# Side-chain swaps in a minibinder against a Bacillus GRAM domain-containing protein

The starting design was a 73-residue minibinder that laid two helices and their connecting loop against a GRAM domain-containing protein from Bacillus. All structures and binding effects described here were predicted by computation, and none was measured.

Target sequence: MGLKEQAMKDFQEKISSTECIQGMITTYYEIQNGVSGLVGIANANSTPVKGILAYTEQQLLFYSEILGNLPISLQIPYYQINKIKETKHVFALFKTFPAIAVFHQEQEIFTTLGNEEEFIRLQAFFEKIKLISTN

Starting binder: SLAALRRLIAQFEQMKRRFDMSPSTIREGRLIIAIAYLNGERGGEVSDETKERLRRELERHGGDIEAAVAAVQ

A model of the two together, with the target as the first chain:
Amino acid sequence: MGLKEQAMKDFQEKISSTECIQGMITTYYEIQNGVSGLVGIANANSTPVKGILAYTEQQLLFYSEILGNLPISLQIPYYQINKIKETKHVFALFKTFPAIAVFHQEQEIFTTLGNEEEFIRLQAFFEKIKLISTN
Amino acid sequence: SLAALRRLIAQFEQMKRRFDMSPSTIREGRLIIAIAYLNGERGGEVSDETKERLRRELERHGGDIEAAVAAVQ
Repeated sequence: MGLKEQAMKDFQEKISSTECIQGMITTYYEIQNGVSGLVGIANANSTPVKGILAYTEQQLLFYSEILGNLPISLQIPYYQINKIKETKHVFALFKTFPAIAVFHQEQEIFTTLGNEEEFIRLQAFFEKIKLISTN
Repeated sequence: SLAALRRLIAQFEQMKRRFDMSPSTIREGRLIIAIAYLNGERGGEVSDETKERLRRELERHGGDIEAAVAAVQ
């Protein structure tokens, strides 16, 4: 089962019966705030992990796998989002890429690792979320 | 070292607070950490038999990684 199929299964278990997944996109996510060592047990630095973003009428959803195949996910209701901002972010090995930061109780960083075509799609994904969350 | 193990355990507990993780994901994460610790202490990959012992000891000790690795050593 591929990453998108696993993510959809996870999202369907978490959304309400009246919620619908309205879009999904593949992205890279930076694990922050003292948990980065778990991505590679011998490596304490943050490392982007491949994952799936999705959105519904009410929330942003994220799914990924760490330590090989261990599922992790996030649910971020729109009312918890303070700001969504495009930025240039420094990743592992001191590489800087365009990224989108979602600020809620924590800061979540998403990127396409410098792939311009994919980043345009990521920007479009978040523009749809901005429209929903302002209404 | 034991200090390094305790740091990894603390990071894992932070991860549990930040992400939505199923009980089976939590159990497997603890096992992976315990295996990685023993591999480091023994200078090589532990056997499948040792991995199964770690799984049983994690269950016996309610997910306590430090107690489980001590019981296998």

From the binder's first helix, Leu8, Gln11 and Met15 met the target around Gly34 to Leu38, while Arg18 formed a salt bridge with target Glu108. In the loop, Phe19 rested on target Tyr29, Ile72 and Leu74, and Asp20 lay beside a target strand. The second helix covered a largely hydrophobic surface including target Ile41, Leu67 and Leu70. Each mutant was made from the best design so far, the incumbent, and compared with it.

## Leu8Tyr, Phe12Arg and Gln14Arg

Binder Leu8 had lain against target Gly37 and Leu38, Phe12 had no steady partner, and Gln14 grazed target Asn33 and Gly34. With tyrosine and two arginines in their places, the mutant ranked far worse. It could not be placed reliably on the target, so contacts offered no explanation.

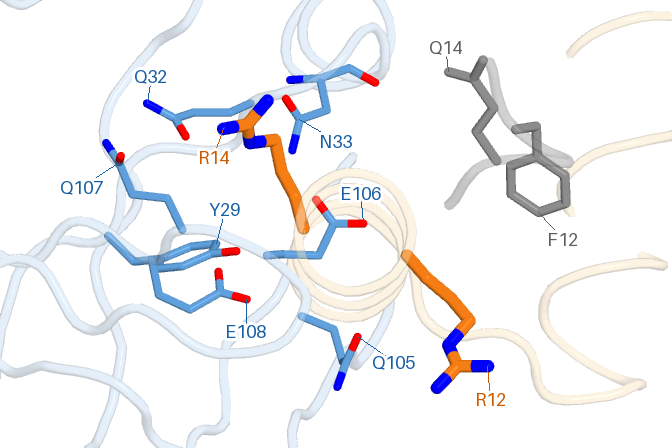
Gln14Arg and Phe12Arg overlaid on the earlier pose near target Tyr29, Asn33 and Glu106, with old side chains gray, new ones orange and target residues blue. Throughout, dashed lines are the polar contacts of just the one model drawn; the text goes by what most predictions agree on, which may be fewer bonds.

## Asp20Tyr

The binder's Asp20 had formed a salt bridge with target Lys14 and backbone hydrogen bonds with target Ser73. Swapping it for tyrosine was computed to be highly favorable, and this mutant became the incumbent. Tyr20 kept the backbone-to-backbone bond and still leaned on Lys14, although the salt bridge went and binder Ile33 left target Leu38. Perhaps the ring offered the lysine's hydrocarbon stem a broader surface.

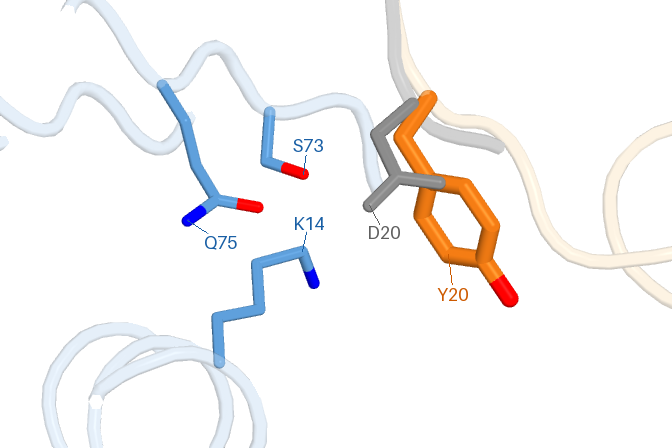
Asp20Tyr beside target Lys14, Ser73 and Gln75.

## Phe12Leu, Gln14Glu, Gly29Ile and Ala36Tyr

In the incumbent, Phe12 touched target Leu67, Gln14 brushed target Val35, Gly29 skimmed target Leu67 and Leu70, and Ala36 had no steady contact. The four swaps ranked better and were carried forward. Ile29 reached target Leu38 and Leu67, Tyr36 met Ile41, and Glu14 met Val35, while Leu12 only grazed Leu38. Binder Gln11 also gained a hydrogen bond to the Leu38 backbone. Fuller coverage of the hydrophobic surface plausibly helped, though no swap was tested alone.

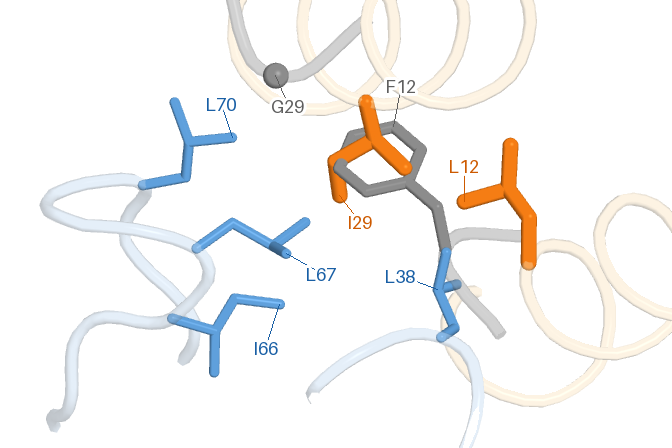
Gly29Ile and Phe12Leu near target Leu38, Ile66, Leu67 and Leu70.

## Thr25Tyr

Thr25, in the binder's second helix, had lightly touched target Leu70 and Pro71. With tyrosine there, the design was expected to be a far weaker binder. No dependable pose emerged; one guess is that the large ring lacked room.

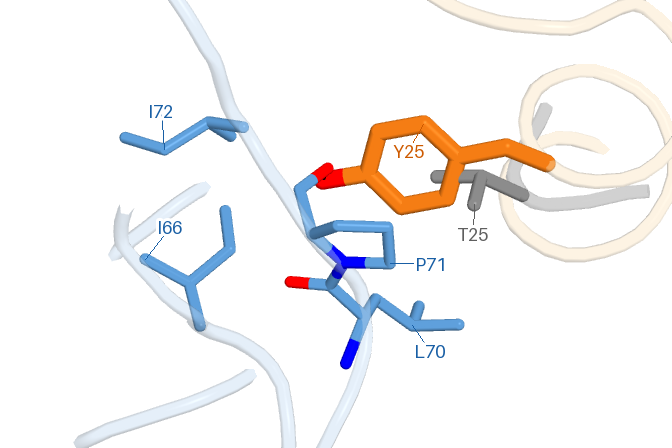
Thr25Tyr with target Ile66, Leu70, Pro71 and Ile72.

## Glu14Pro, Arg17Lys and Ile33Ala

Binder Glu14 had rested on target Val35, Arg17 had paired with target Glu106, and Ile33 was back against target Leu38. This mutant ranked far worse. Lys17 held no steady contact, and Pro14 and Ala33 scarcely reached the target. Proline lacks the backbone hydrogen that a helix relies on and may have distorted the first helix, although the lost salt bridge and shortened side chain could also have mattered.

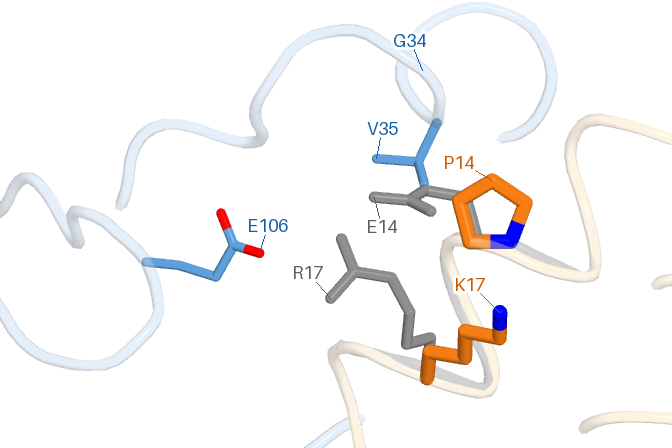
Glu14Pro and Arg17Lys near target Gly34, Val35 and Glu106.

## Met15Trp

The binder's Met15 had nestled among target Val35, Leu38 and Ile66. Tryptophan was computed to be strongly unfavorable. The pose shifted, with Trp15 meeting target Val49, Ile66 and Leu67, while binder Gln11 and Glu14 both lost target Val35. The rigid double ring probably could not fit where the flexible methionine had.

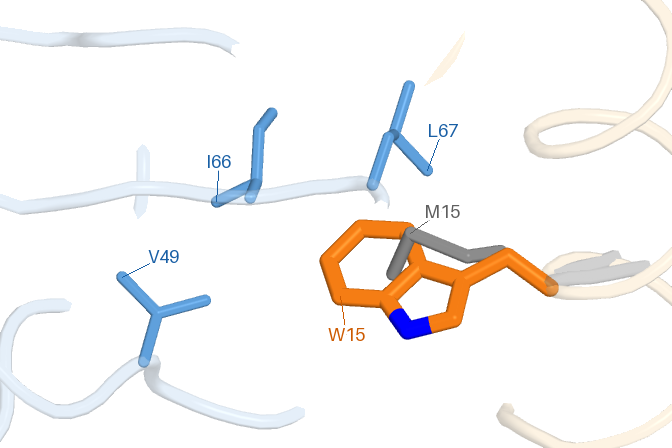
Met15Trp near target Val49, Ile66 and Leu67, with the old binder overlaid on the new pose.

## Glu14Asp, Met15Leu, Tyr20Ala and Glu28Ile

Binder Glu14 and Met15 had shared target Val35, with Met15 also reaching Leu38 and Ile66; Tyr20 lay on target Lys14, and Glu28 on target Leu70. Together, the swaps ranked far worse. Asp14 and Ile28 kept their partners, but Leu15 fell short of Ile66, and Ala20 lost Lys14 while retaining the backbone bond to Ser73. Either loss of packing might have contributed.

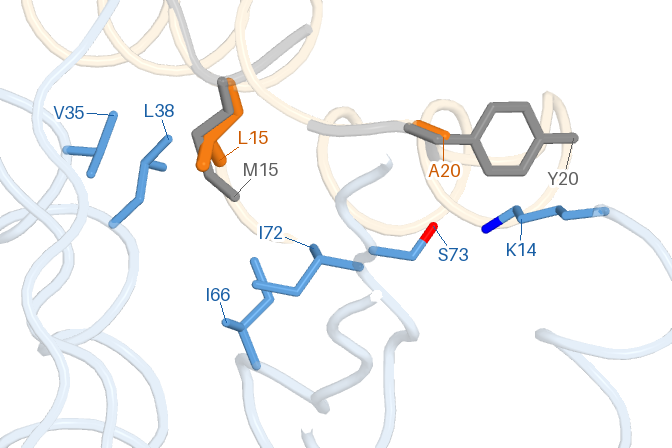
Met15Leu and Tyr20Ala with target Lys14, Val35, Leu38, Ile66 and Ser73.

## Leu8Lys, Arg17Met, Phe19Met and Met21Gln

Binder Leu8 had covered target Leu38 and Ile41, and Arg17 had bridged to target Glu106. Phe19 sat on target Tyr29, Ile72 and Leu74, with Met21 also on Ile72. The mutant was expected to be a much weaker binder, and its placement was uncertain. Putting charged or polar groups on hydrophobic surfaces was one likely cost, inseparable here from removing the ring and the salt bridge.

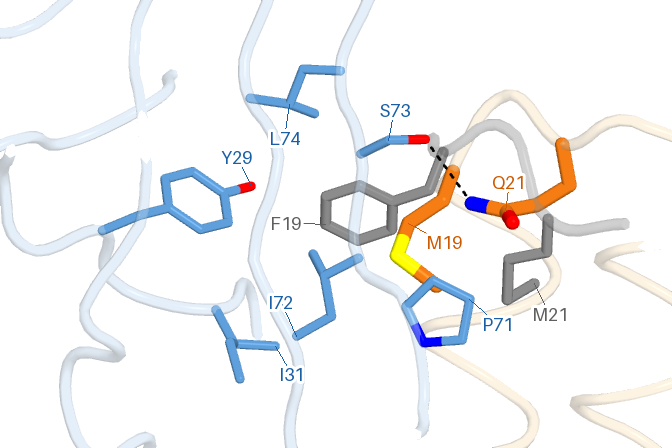
Phe19Met and Met21Gln near target Tyr29, Ile72 and Leu74.

## Gln11Leu, Glu28Ser and Ile32Asn

Binder Gln11 had packed along target Gly34, Val35, Gly37 and Leu38, hydrogen bonding to the backbone of the last two. Glu28 and Ile32 touched target Leu70 and Leu67, respectively. The combination was computed to be very unfavorable. Ser28 and Asn32 kept those partners, whereas Leu11 had no steady contact. Leucine's side chain cannot hydrogen bond, which made it the leading suspect among the three.

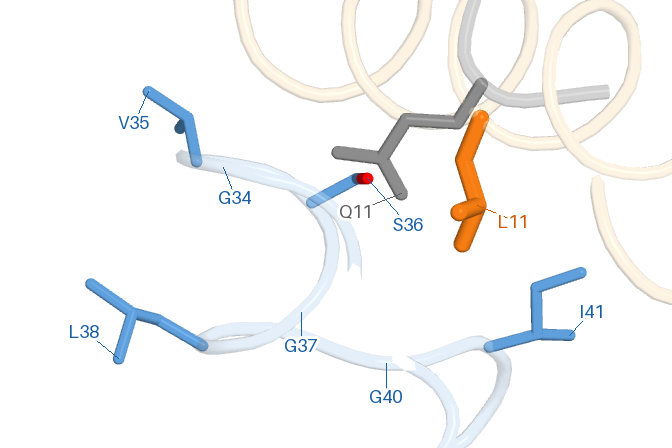
Gln11Leu beside target Gly34, Val35, Gly37 and Leu38.

## Leu8Phe, Leu31Phe and Ile35Val

Of these binder residues, only Leu8 had steadily touched the target, at Leu38 and Ile41. The mutant ranked better and took over as incumbent with all three swaps. Phe8 kept both contacts and added target Gly37, while Phe31 and Val35 stayed off the interface. A flat ring may suit the exposed backbone at a glycine, though the other swaps could have acted through the binder's fold.

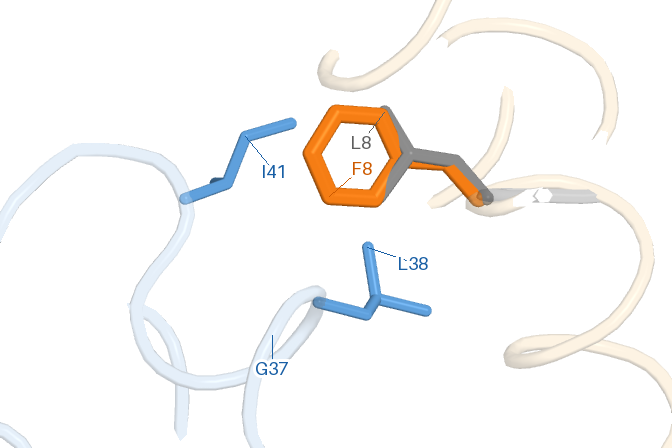
Leu8Phe with target Gly37, Leu38 and Ile41.

## Met15Gln, Tyr20Trp and Glu28Thr

Binder Met15 had contacted target Val35, Leu38 and Ile66, Tyr20 had engaged target Lys14 and Ser73, and Glu28 had lain on target Leu70. A far weaker binder was expected from these swaps. No trustworthy pose was found, so the cause stayed open, although a polar glutamine seemed ill suited to methionine's hydrophobic site.

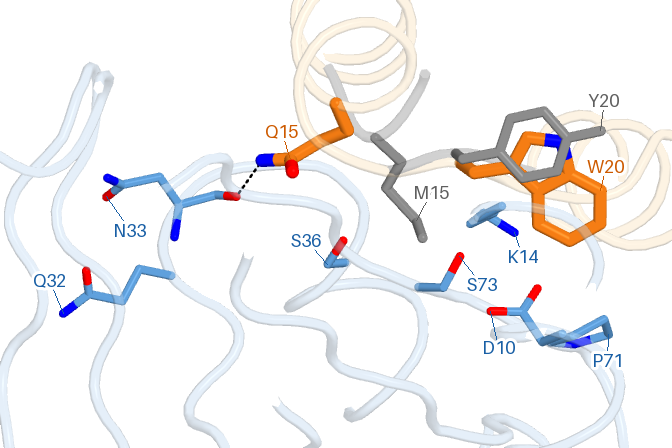
Met15Gln and Tyr20Trp with target Lys14, Gln32, Asn33 and Ser73.

## Ile33Tyr

Ile33, on the binder's second helix, had leaned on target Leu38. The tyrosine mutant ranked worse. Tyr33 still touched Leu38, but binder Gln11 lost its packing and hydrogen bond there, and Phe8 lost target Ile41. Binder Glu14 also came near the like-charged target Glu106. The larger ring apparently unsettled its neighbors.

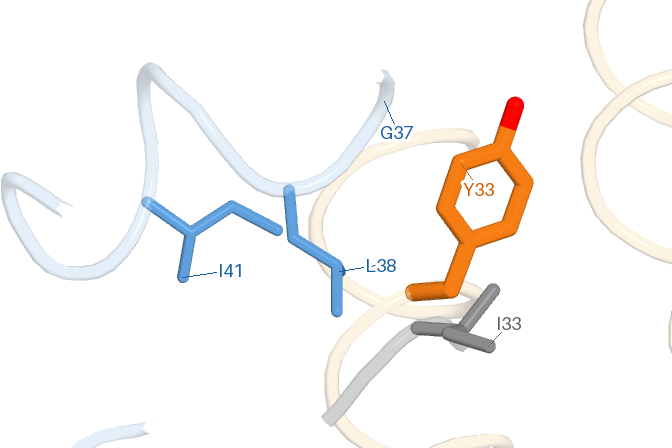
Ile33Tyr near target Gly37, Leu38 and Ile41.

## Arg18Ser

The binder's Arg18 had made salt bridges to target Glu106 and Glu108. This lone swap was computed to be highly unfavorable and left no reliable pose. Short, neutral serine presumably could neither reach the acidic pair nor complement its charge.

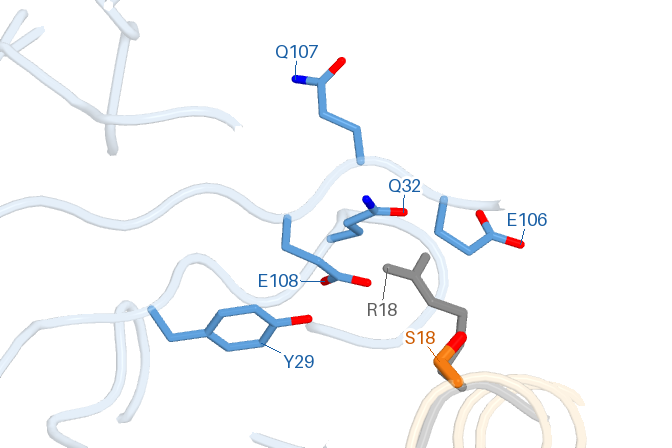
Arg18Ser overlaid on the earlier pose near target Glu106, Gln107 and Glu108.

## Phe8Val, Arg18Leu, Ile29Met and Ile33Leu

Binder Phe8, Ile29 and Ile33 had gathered around target Leu38, while Arg18 held target Glu106 and Glu108. The mutant ranked far worse, and its position on the target was unresolved. Given the serine result, losing arginine may have been enough, though the hydrophobic swaps could have added to the cost.

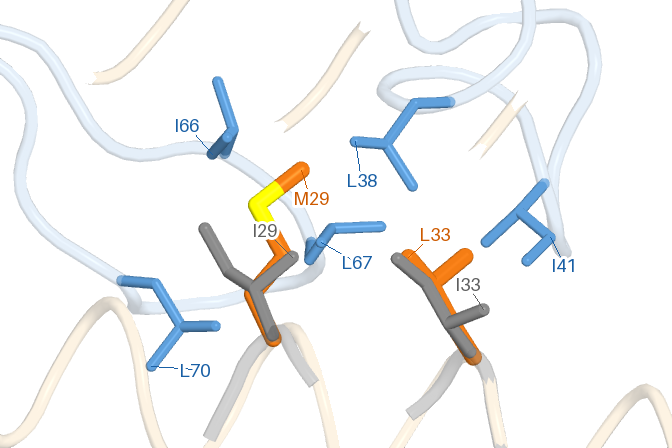
Ile29Met and Ile33Leu overlaid on the earlier pose near target Leu38, Ile41 and Leu67.

## Phe8Leu, Glu14Tyr and Met15Tyr

Binder Phe8 had covered target Gly37, Leu38 and Ile41; Glu14 touched target Val35, and Met15 touched Val35, Leu38 and Ile66. This mutant was expected to be a weaker binder. Leu8 retained the ring's partners, but Tyr14 merely brushed target Gln32, and Tyr15 traded target Val35 for Ile31. Losing Val35 at both positions was a plausible cause.

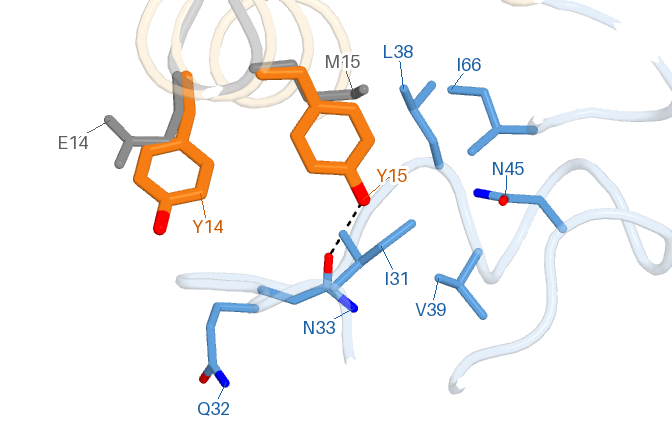
Met15Tyr and Glu14Tyr with target Ile31, Gln32, Leu38 and Ile66.

## Phe19Met

Phe19, in the binder's loop, had rested on target Tyr29, Ile72 and Leu74. Methionine ranked far worse. It touched the same residues, so the partners alone did not explain the drop; elsewhere, binder Gln11 lost its hydrogen bond to target Gly37, and Arg18 gained one to target Gln107. A broad, rigid ring probably filled this site better than a flexible chain.

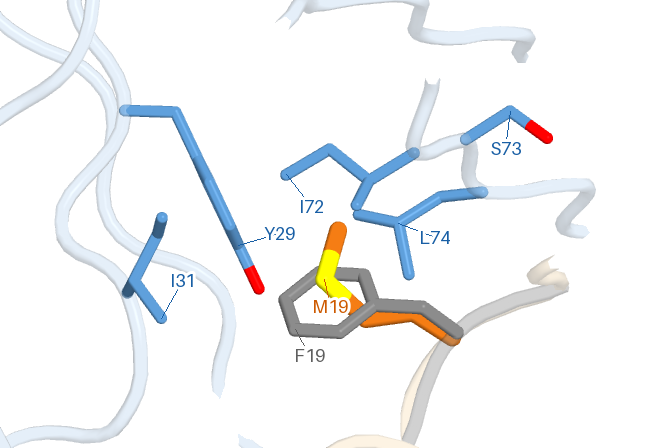
Phe19Met among target Tyr29, Ile31, Ile72 and Leu74.

## The resulting design and what the predictions favored

The best design overall came from the Leu8Phe, Leu31Phe and Ile35Val mutant, which also carried Asp20Tyr, Phe12Leu, Gln14Glu, Gly29Ile and Ala36Tyr. It ranked far better than the start.

Final binder: SLAALRRFIAQLEEMKRRFYMSPSTIREIRFIIAVYYLNGERGGEVSDETKERLRRELERHGGDIEAAVAAVQ

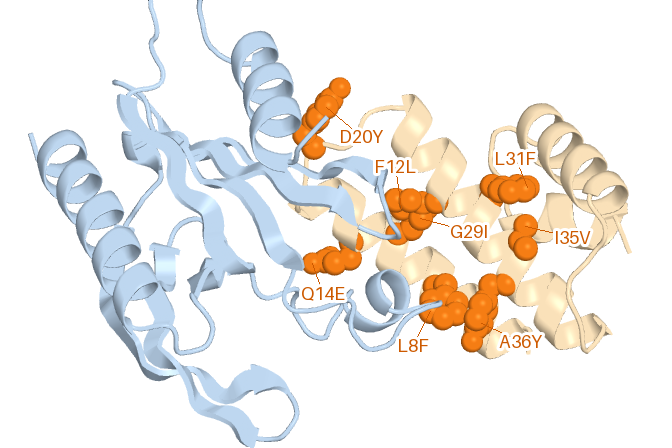
The whole final complex, with the target pale blue, the binder pale orange and side chains that differ from the start as orange spheres.

The predictions favored hydrophobic coverage held in place by a few polar anchors. Single swaps gave the clearest support to four binder residues: flexible Met15 among target Val35, Leu38 and Ile66; long, positive Arg18 at target Glu106 and Glu108; aromatic Phe19 on target Tyr29, Ile72 and Leu74; and Tyr20 against target Lys14, its backbone paired with Ser73.

Grouped swaps suggested, less firmly, keeping binder Gln11 to hydrogen bond with the target backbone, and using Phe8, Ile29 and Tyr36 to cover target Leu38, Ile41 and Leu67. The predictions disfavored bulky rings at binder positions 15, 25 and 33, removing the charge at 18 or the ring at 19, and probably proline within the first helix.